# Design review: a minibinder against a PIN domain-containing protein

Target, a PIN domain-containing protein: MSGRPIIYWDSCAFLALLKGEAVHGPDAAAALRSQAGAFDRGEIVLATSTVAIGEVIAANLGDAVEEAFELMIRRRNFQPFTVTESIARDAARLRSHCYKRLKASSPGEPYLLTMPDAIHVATAMRAGADVLVTLDTDNKTVKTNRRELGMTQVSKCYPVPDLRSVRIEAPALGLPGTDLIG

Starting binder: ERELEREEEEVERRLRRLNRELRRILAELRRNPDGQDYLYNIFQLIYEINQLEEMLRRLRRRRRRRR

Computed backbone of the complex, before any changes:
């Protein structure tokens, strides 16, 4: 039997938890807190990219919040991944594959997976994550009409040759690690 | 008016209590860094503190306005 579920959080999941935000609803916030509790008890492994660690530190969230984060990343079941050349290459392959797949299925210009998002997905794939948890769910058009693919939409492009598929979800009750609070 | 002042004071009291509790839990965790069930409580407190701080900002804006 393999061990504990491996949950991958991107930067926005960490920031939402640490800021105490409920902009995506109280259930999403509760799910993140429940996963933090399951992590604390050693019931899950929490994985991320070292990019997320840098973004949290750079956000200057205040002494108590930073102390809580530092305690979290010291745990034995916290697994940070550096952005290696192989992860960077996987991210580029993922981005190109999604573009080609979506272009083939639609006459217009498709939404494009950004490189930061591709790095998170590729890292979660390499980590063997059971689920990538992210708040980046919707396709969006940013200034100057660039069309950005929501991270959860990457699964529409599976399978990706030579890459292991990963489940990508918004925080929600019912995910691994959320059964602590009712 | 007087009702808004009382609400603001109540929110301020609750904030002081929650911040003391957060500091207490962080201090306990420093003394016992392998303890369990601290992170859920810490982040629940951070969530509640943020909600109360937002409420306090709204109450202070309402008190500045004249109706």
């Amino acid at each position: 039997m393999s061990g504990r579920p491996i949950i991958y959080w991107d930067s926005c999941a960490f920031l939402a938890l640490l800021k105490g935000e409920a902009v995506h609803g109280p259930d999403a916030a509760a799910a993140l807190r429940s996963q933090a509790g399951a992590f604390d008890r050693g019931e899950i492994v929490l994985a991320t990219s070292t990019v997320a660690i840098g973004e949290v530190i750079a956000a200057n969230l205040g002494d108590a919040v930073e102390e809580a984060f530092e305690l979290m990343i010291r745990r034995r079941n916290f697994q940070p991944f550096t952005v290696t050349e192989s992860i960077a290459r996987d991210a580029a392959r993922l981005r190109s594959h999604c573009y080609k797949r979506l272009k083939a299925s639609s006459p217009g210009e498709p939404y494009l997976l950004t490189m930061p998002d591709a790095i998170h997905v590729a890292t979660a794939m390499r980590a063997g994550a059971d689920v990538l948890v992210t708040l980046d769910t919707d396709n969006k058009t940013v200034k100057t009409n660039r069309r950005e693919l929501g991270m959860t939409q990457v699964s529409k492009c599976y399978p990706v040759p030579d890459l292991r598929s990963v489940r990508i979800e918004a925080p929600a009750l019912g995910l691994p690690g959320t059964d602590l609070i009712g | 008016e007087r009702e808004l002042e009382r609400e603001e004071e109540e929110v301020e009291r609750r904030l002081r209590r929650l911040n003391r509790e957060l500091r207490r839990i962080l201090a306990e965790l420093r003394r016992n860094p392998d303890g369990q069930d601290y992170l859920y409580n810490i982040f629940q407190l951070i969530y509640e503190i943020n909600q109360l701080e937002e409420m306090l900002r709204r109450l202070r804006r309402r008190r500045r306005r004249r109706r």

All structures and binding effects described here came from computation rather than experiment.

## The loop and the second helix

Trial 1 was R30V/D37R/L39V. Binder R30 had formed a salt bridge with target E67, D37 had touched target D40 and R41, and L39 had rested against target F39, D40 and M72. The substitutions were predicted to weaken binding greatly. No reliable pose emerged, and the starting design remained the parent. Valine could not have kept the salt bridge, and arginine may have repelled target R41.

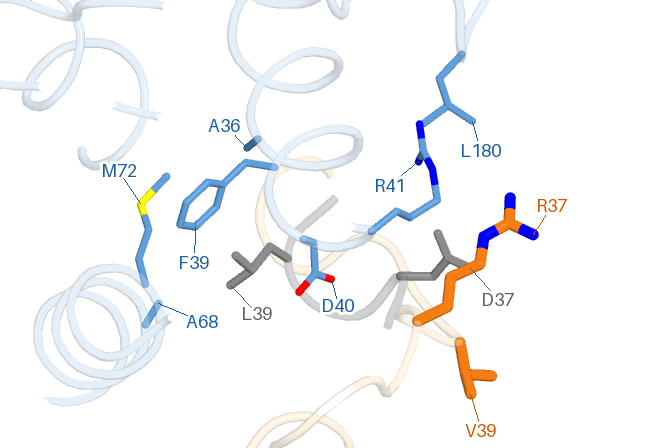
Binder L39V and D37R overlaid on the parent's pose near target F39, D40, R41 and M72, with old side chains gray, new ones orange and target residues blue. Each close-up shows one of several predicted models, with close polar atoms joined by dashes; the text counts only contacts that most of the models share.

Trial 2 was E5D/D34E/Y40G. Binder E5 and D34 had made no lasting contact, while Y40 had lain against target R33, S34 and I181. With these in place, the target was modelled as better engaged, and the variant became the parent. Binder G40 hydrogen-bonded through its backbone to target D40, E34 grazed target R74 and R75, and D5 stayed free. Binder P33 and Q36 gained hydrogen bonds to target R75 and R41, respectively, although L39 and F43 lost some packing. Removing the ring may have let the backbone settle closer.

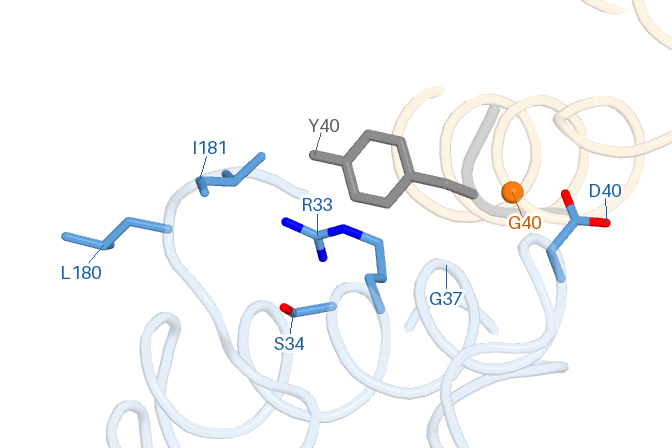
Binder Y40G beside target R33, S34, D40 and I181.

Trial 3 was L22A/L39F/Y47N. Binder L22 had brushed target A64, L39 had touched target D40, M72 and R75, and Y47 had covered target G20 and R33. The variant probably bound far less strongly, and it could not be placed with confidence. Phenylalanine may have fitted poorly, while asparagine offered little to replace tyrosine's flat face.

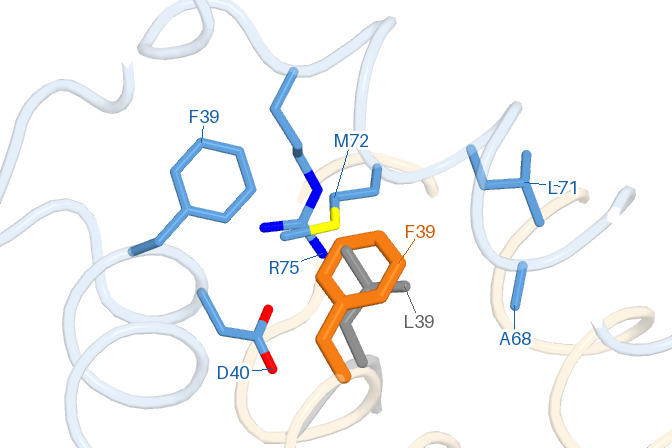
Binder L39F among target F39, D40, M72 and R75.

Trial 4 was P33I/I42A/N50S. Binder P33 had hydrogen-bonded through its backbone to target R75, I42 had grazed target A68, and N50 had hydrogen-bonded to the backbone of target G20. The swaps gave a stronger predicted binder, which became the parent. Binder I33 kept the backbone bond and added packing against target L71 and R74, S50 bonded to the backbone of target K19 as well as G20, and A42 made no stable contact. Binder E34 gained a salt bridge to target R75 and contacts with R76, while G35 and Y38 lost backbone bonds. Better loop packing and serine's short hydroxyl-bearing side chain could both have helped.

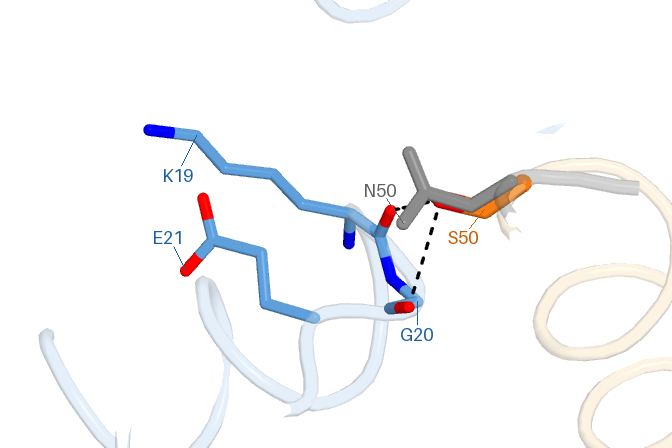
Binder N50S beside target K19, G20 and E21.

## The hydrophobic patch and its rim

Trial 5 was I33N/I46W/Y47Q. Binder I33 had touched target L71, R74 and R75, I46 had sat against target L18 and V65, and Y47 against target G20 and R33. These substitutions sharply weakened predicted binding and left the pose uncertain. Tryptophan may have been too large, and the amides were probably poor replacements for broad nonpolar surfaces.

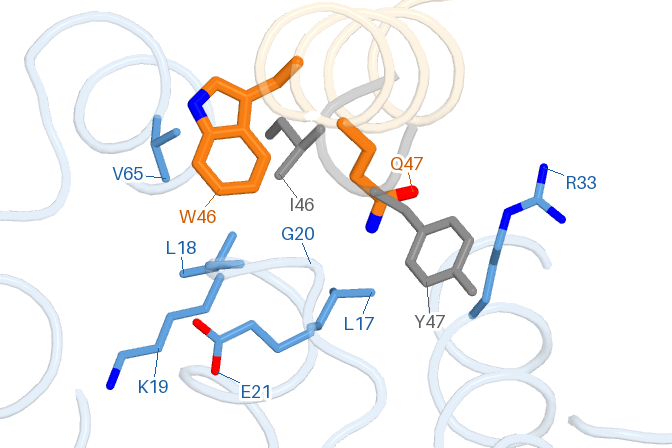
Binder I46W and Y47Q near target L18, G20, R33 and V65.

Trial 6 was L39W/F43Y/I46Y. Binder L39 had contacted target F39, D40 and M72, F43 had nestled among target L17, L18, A36 and M72, and I46 had met target L18 and V65. Modelled engagement was far worse than the parent's, with no dependable pose. Enlarging all three side chains may have overfilled the patch.

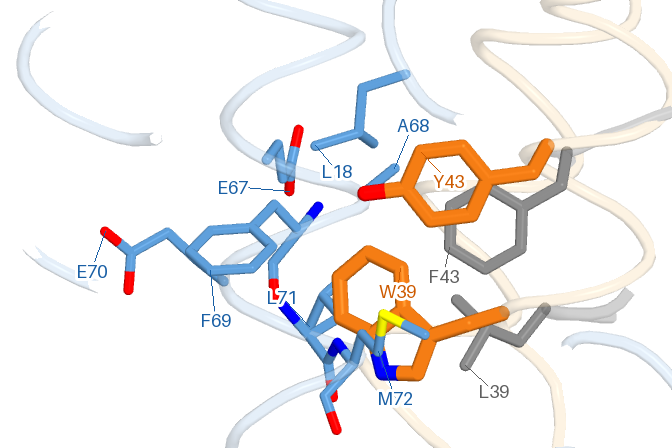
Binder F43Y and L39W overlaid on the parent's pose near target L18, A68, L71 and M72.

Trial 7 was E34R/F43H/S50R. Binder E34 had paired with target R75 and R76, F43 had occupied the hydrophobic patch, and S50 had bonded to the target backbone at K19 and G20. The variant was expected to bind much less strongly, and its placement was unresolved. Binder R34 presumably faced like charges, histidine was more polar than phenylalanine, and R50 may have lacked room.

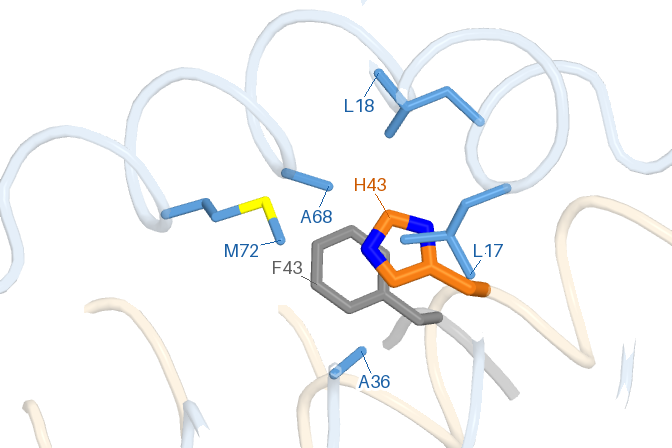
Binder F43H among target L17, L18, A36 and M72.

## The first helix and neighboring contacts

Trial 8 was L26K/I33M/L39M. Binder L26 had lain along target A64, E67 and A68, I33 against target L71 and R74, and L39 against target F39, D40 and M72. The result was a much weaker predicted binder without a convincing pose. Lysine may have brought charge into a nonpolar contact, and flexible methionines may have packed less snugly than branched side chains.

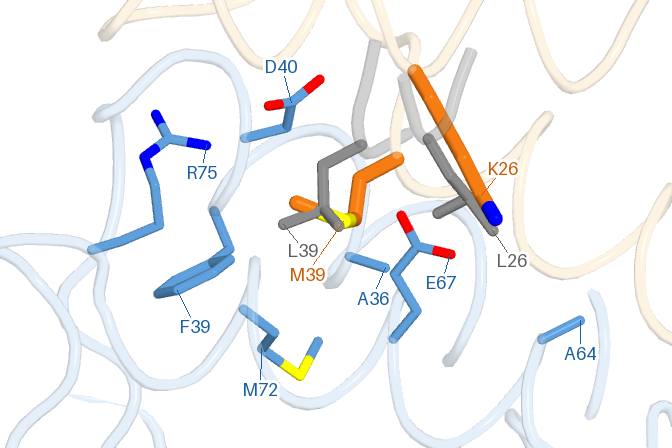
Binder L39M and L26K near target F39, D40, A64, E67 and M72.

Trial 9 was L22H/R30K/L39E. Binder L22 had touched target A64, R30 had paired with target E67, and L39 had adjoined target F39, D40 and M72. The set weakened computed binding severely, and no trustworthy complex emerged. Lysine preserved the positive charge, but glutamate plausibly clashed with both the charge of target D40 and its hydrophobic neighbors.

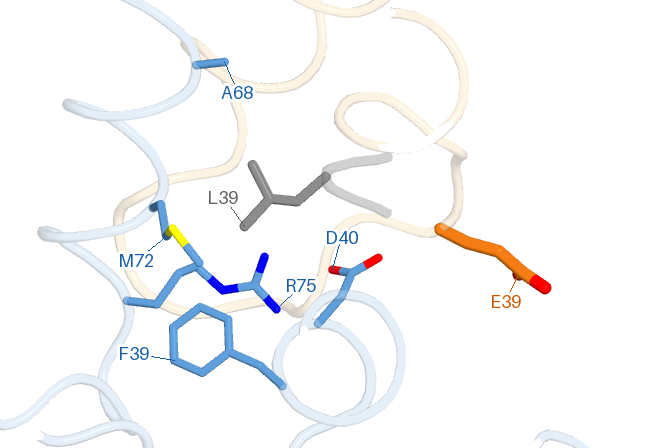
Binder L39E overlaid on the parent's pose near target F39, D40, M72 and R75.

## The loop and the flanking helices

Trial 10 was L22E/E34N/Y38N. Binder L22 had rested on target A64, E34 had formed salt bridges with target R75 and R76, and Y38 had grazed target D40. With these changes, predicted engagement fell far below the parent's. Binder E22, N34 and N38 only brushed those same partners. Binder L26 lost its packing on target E67, while L39 picked up target R75. Losing the salt bridges, which neutral asparagine cannot form, likely contributed.

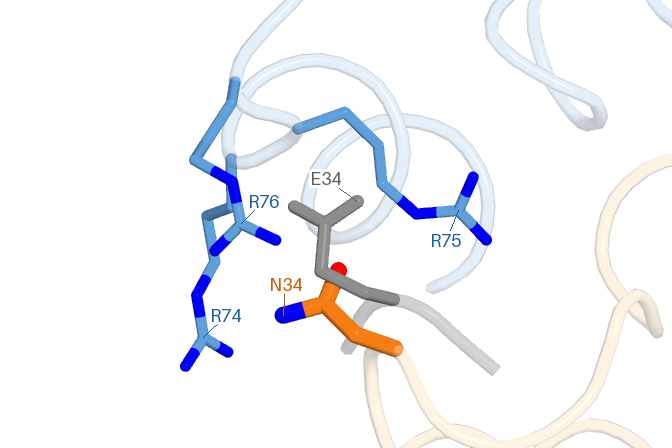
Binder E34N beside target R74, R75 and R76.

Trial 11 was L26I/E34R/F43Y. Binder L26 had touched target A64, E67 and A68, E34 the target's R75 and R76, and F43 the patch around target L17 and L18. The variant probably bound far more weakly, and its pose was in doubt. Charge reversal was again a suspect, as was a hydroxyl introduced among nonpolar residues.

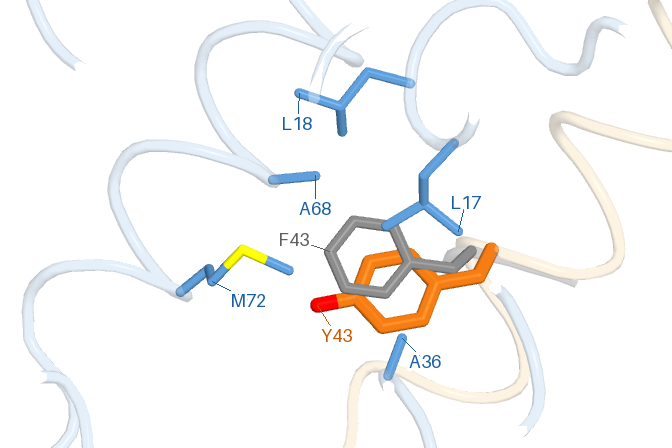
Binder F43Y among target L17, L18, A36 and M72.

Trial 12 was L26I/E34V/D37E. Binder L26 and E34 had held the contacts just described, and D37 had sat near the like charge of target D40. The swaps produced a far weaker binder in the model. Binder I26 shifted from target A64 toward L71, E37 leaned on target R41, and V34 had no lasting partner. Binder I33 lost its contacts with target L71, R74 and R75, which suggested a loosened loop. New contacts from binder Y38 and L39 apparently did not compensate.

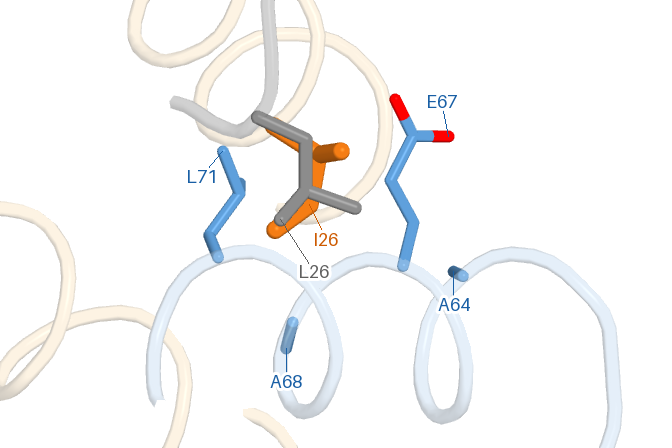
Binder L26I along target A64, E67, A68 and L71.

Trial 13 was L26R/I33M/Y38H. Binder L26 had packed along target A64, E67 and A68, I33 against target L71 and R74, and Y38 lightly against target D40. The substitutions were predicted to weaken binding greatly, and no firm pose was found. As with lysine, any attraction of arginine to target E67 may not have repaid the lost leucine packing.

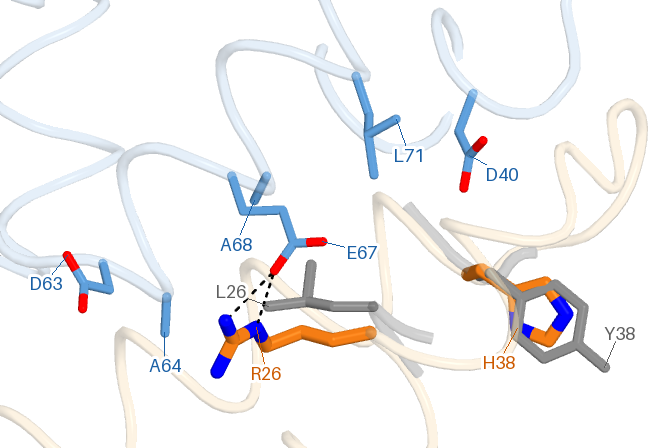
Binder L26R and Y38H near target D40, A64, E67 and A68.

Trial 14 was L26K/L39R/Y47N. Binder L26 had covered target A64, E67 and A68, L39 target F39, D40 and M72, and Y47 target G20 and R33. The target was modelled as far less well engaged, with the binder's position unsettled. Polar replacements at all three sites probably removed too much nonpolar contact.

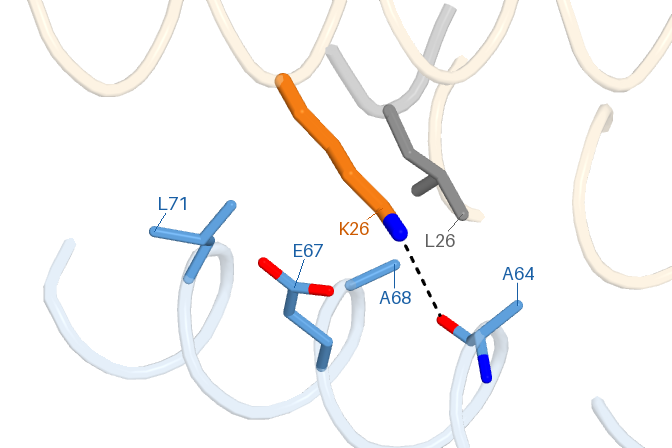
Binder L26K beside target A64, E67, A68 and L71.

Trial 15 was L22A/L39E/F43T. Binder L22 had touched target A64, while L39 and F43 had flanked target M72. The variant was expected to bind much less strongly and gave no credible pose. Threonine probably left the patch underfilled, with glutamate again unfavorably close to target D40.

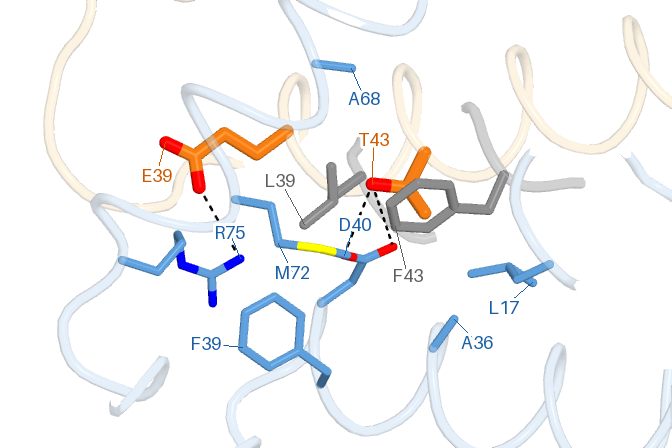
Binder F43T and L39E near target L17, A36, F39, D40 and M72.

Trial 16 was E34N/D37E/L39F. Binder E34 had paired with target R75 and R76, D37 had neighbored target D40, and L39 had touched target F39, D40 and M72. The binder ended up far weaker in prediction and could not be reliably positioned. It had probably given up the loop's salt bridges while keeping an acid near target D40.

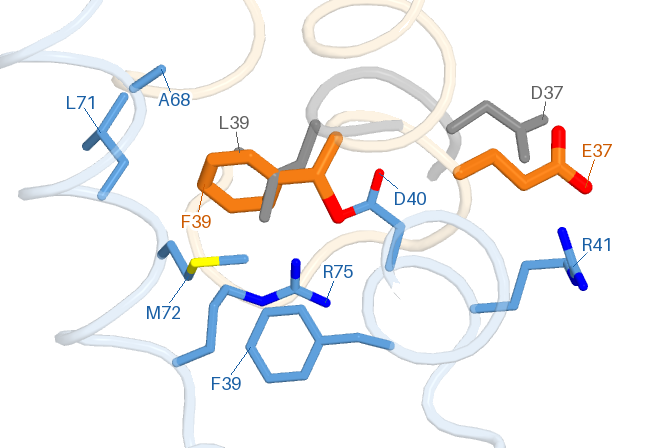
Binder L39F and D37E near target F39, D40, R41 and M72.

Trial 17 was L15I/L29V/D37G. Binder L15 had made no stable contact, L29 had rested on target L71, and D37 had sat close to target D40. The substitutions strengthened predicted binding and were carried forward. Binder G37 formed a backbone hydrogen bond to target D40, V29 kept the contact with target L71, and I15 stayed free. Binder R30 gained packing on target L71 and G35 regained its bond to target R75, while I33 lost target L71 and L39 lost target F39. Relief of charge repulsion was a plausible cause, although no variant isolated it.

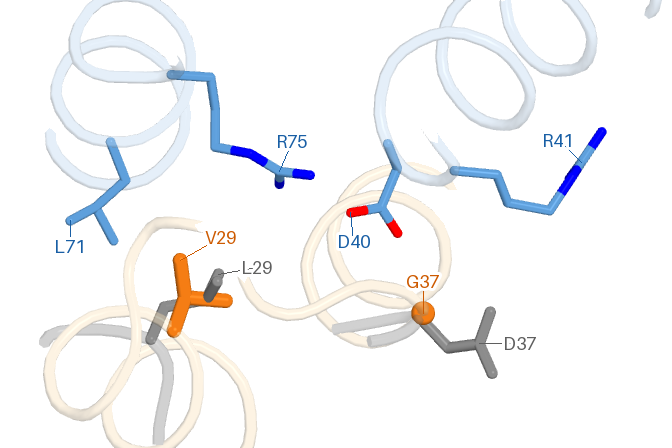
Binder D37G and L29V near target D40, R41, L71 and R75.

## The interface as a whole

The best design combined trials 2, 4 and 17 and carried E5D/L15I/L29V/P33I/D34E/D37G/Y40G/I42A/N50S. Its interface was modelled with confidence, and it was predicted to bind far better than the starting design.

Final binder: ERELDREEEEVERRIRRLNRELRRILAEVRRNIEGQGYLGNAFQLIYEISQLEEMLRRLRRRRRRRR

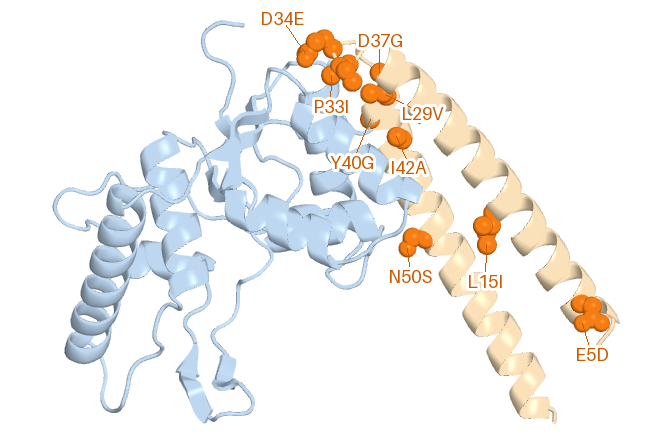
The final complex, with the target pale blue, the binder pale orange and side chains that differ from the start shown as orange spheres.

Every trial changed several residues, so preferences at single positions remain inferences. The predictions favored a closely fitted hydrophobic center: binder F43 among target L17, L18, A36 and M72, I46 against target L18 and V65, and L39 against target D40 and M72. On the first helix, they favored binder L22 and L26 along the target surface around A64 and A68, V29 against target L71, and R30 paired with target E67.

In the loop, they favored a branched hydrophobic residue at binder 33 and glutamate at 34, facing the target's R74 to R76. Glycines at binder 37 and 40 offered backbone hydrogen bonds to target D40. At the far rim, the favored arrangement placed Y47 over target G20 and R33, Q44 bonded to target R33, and a small polar residue at binder 50 against the target backbone at K19 and G20.

The predictions argued against charged or bulkier residues at binder 26 and 39, larger rings at 46, polar replacements for F43, amides in place of Y47, and loss of the acid at 34. Even the conservative L26I, L39M and F43Y appeared only in variants predicted to bind far more weakly.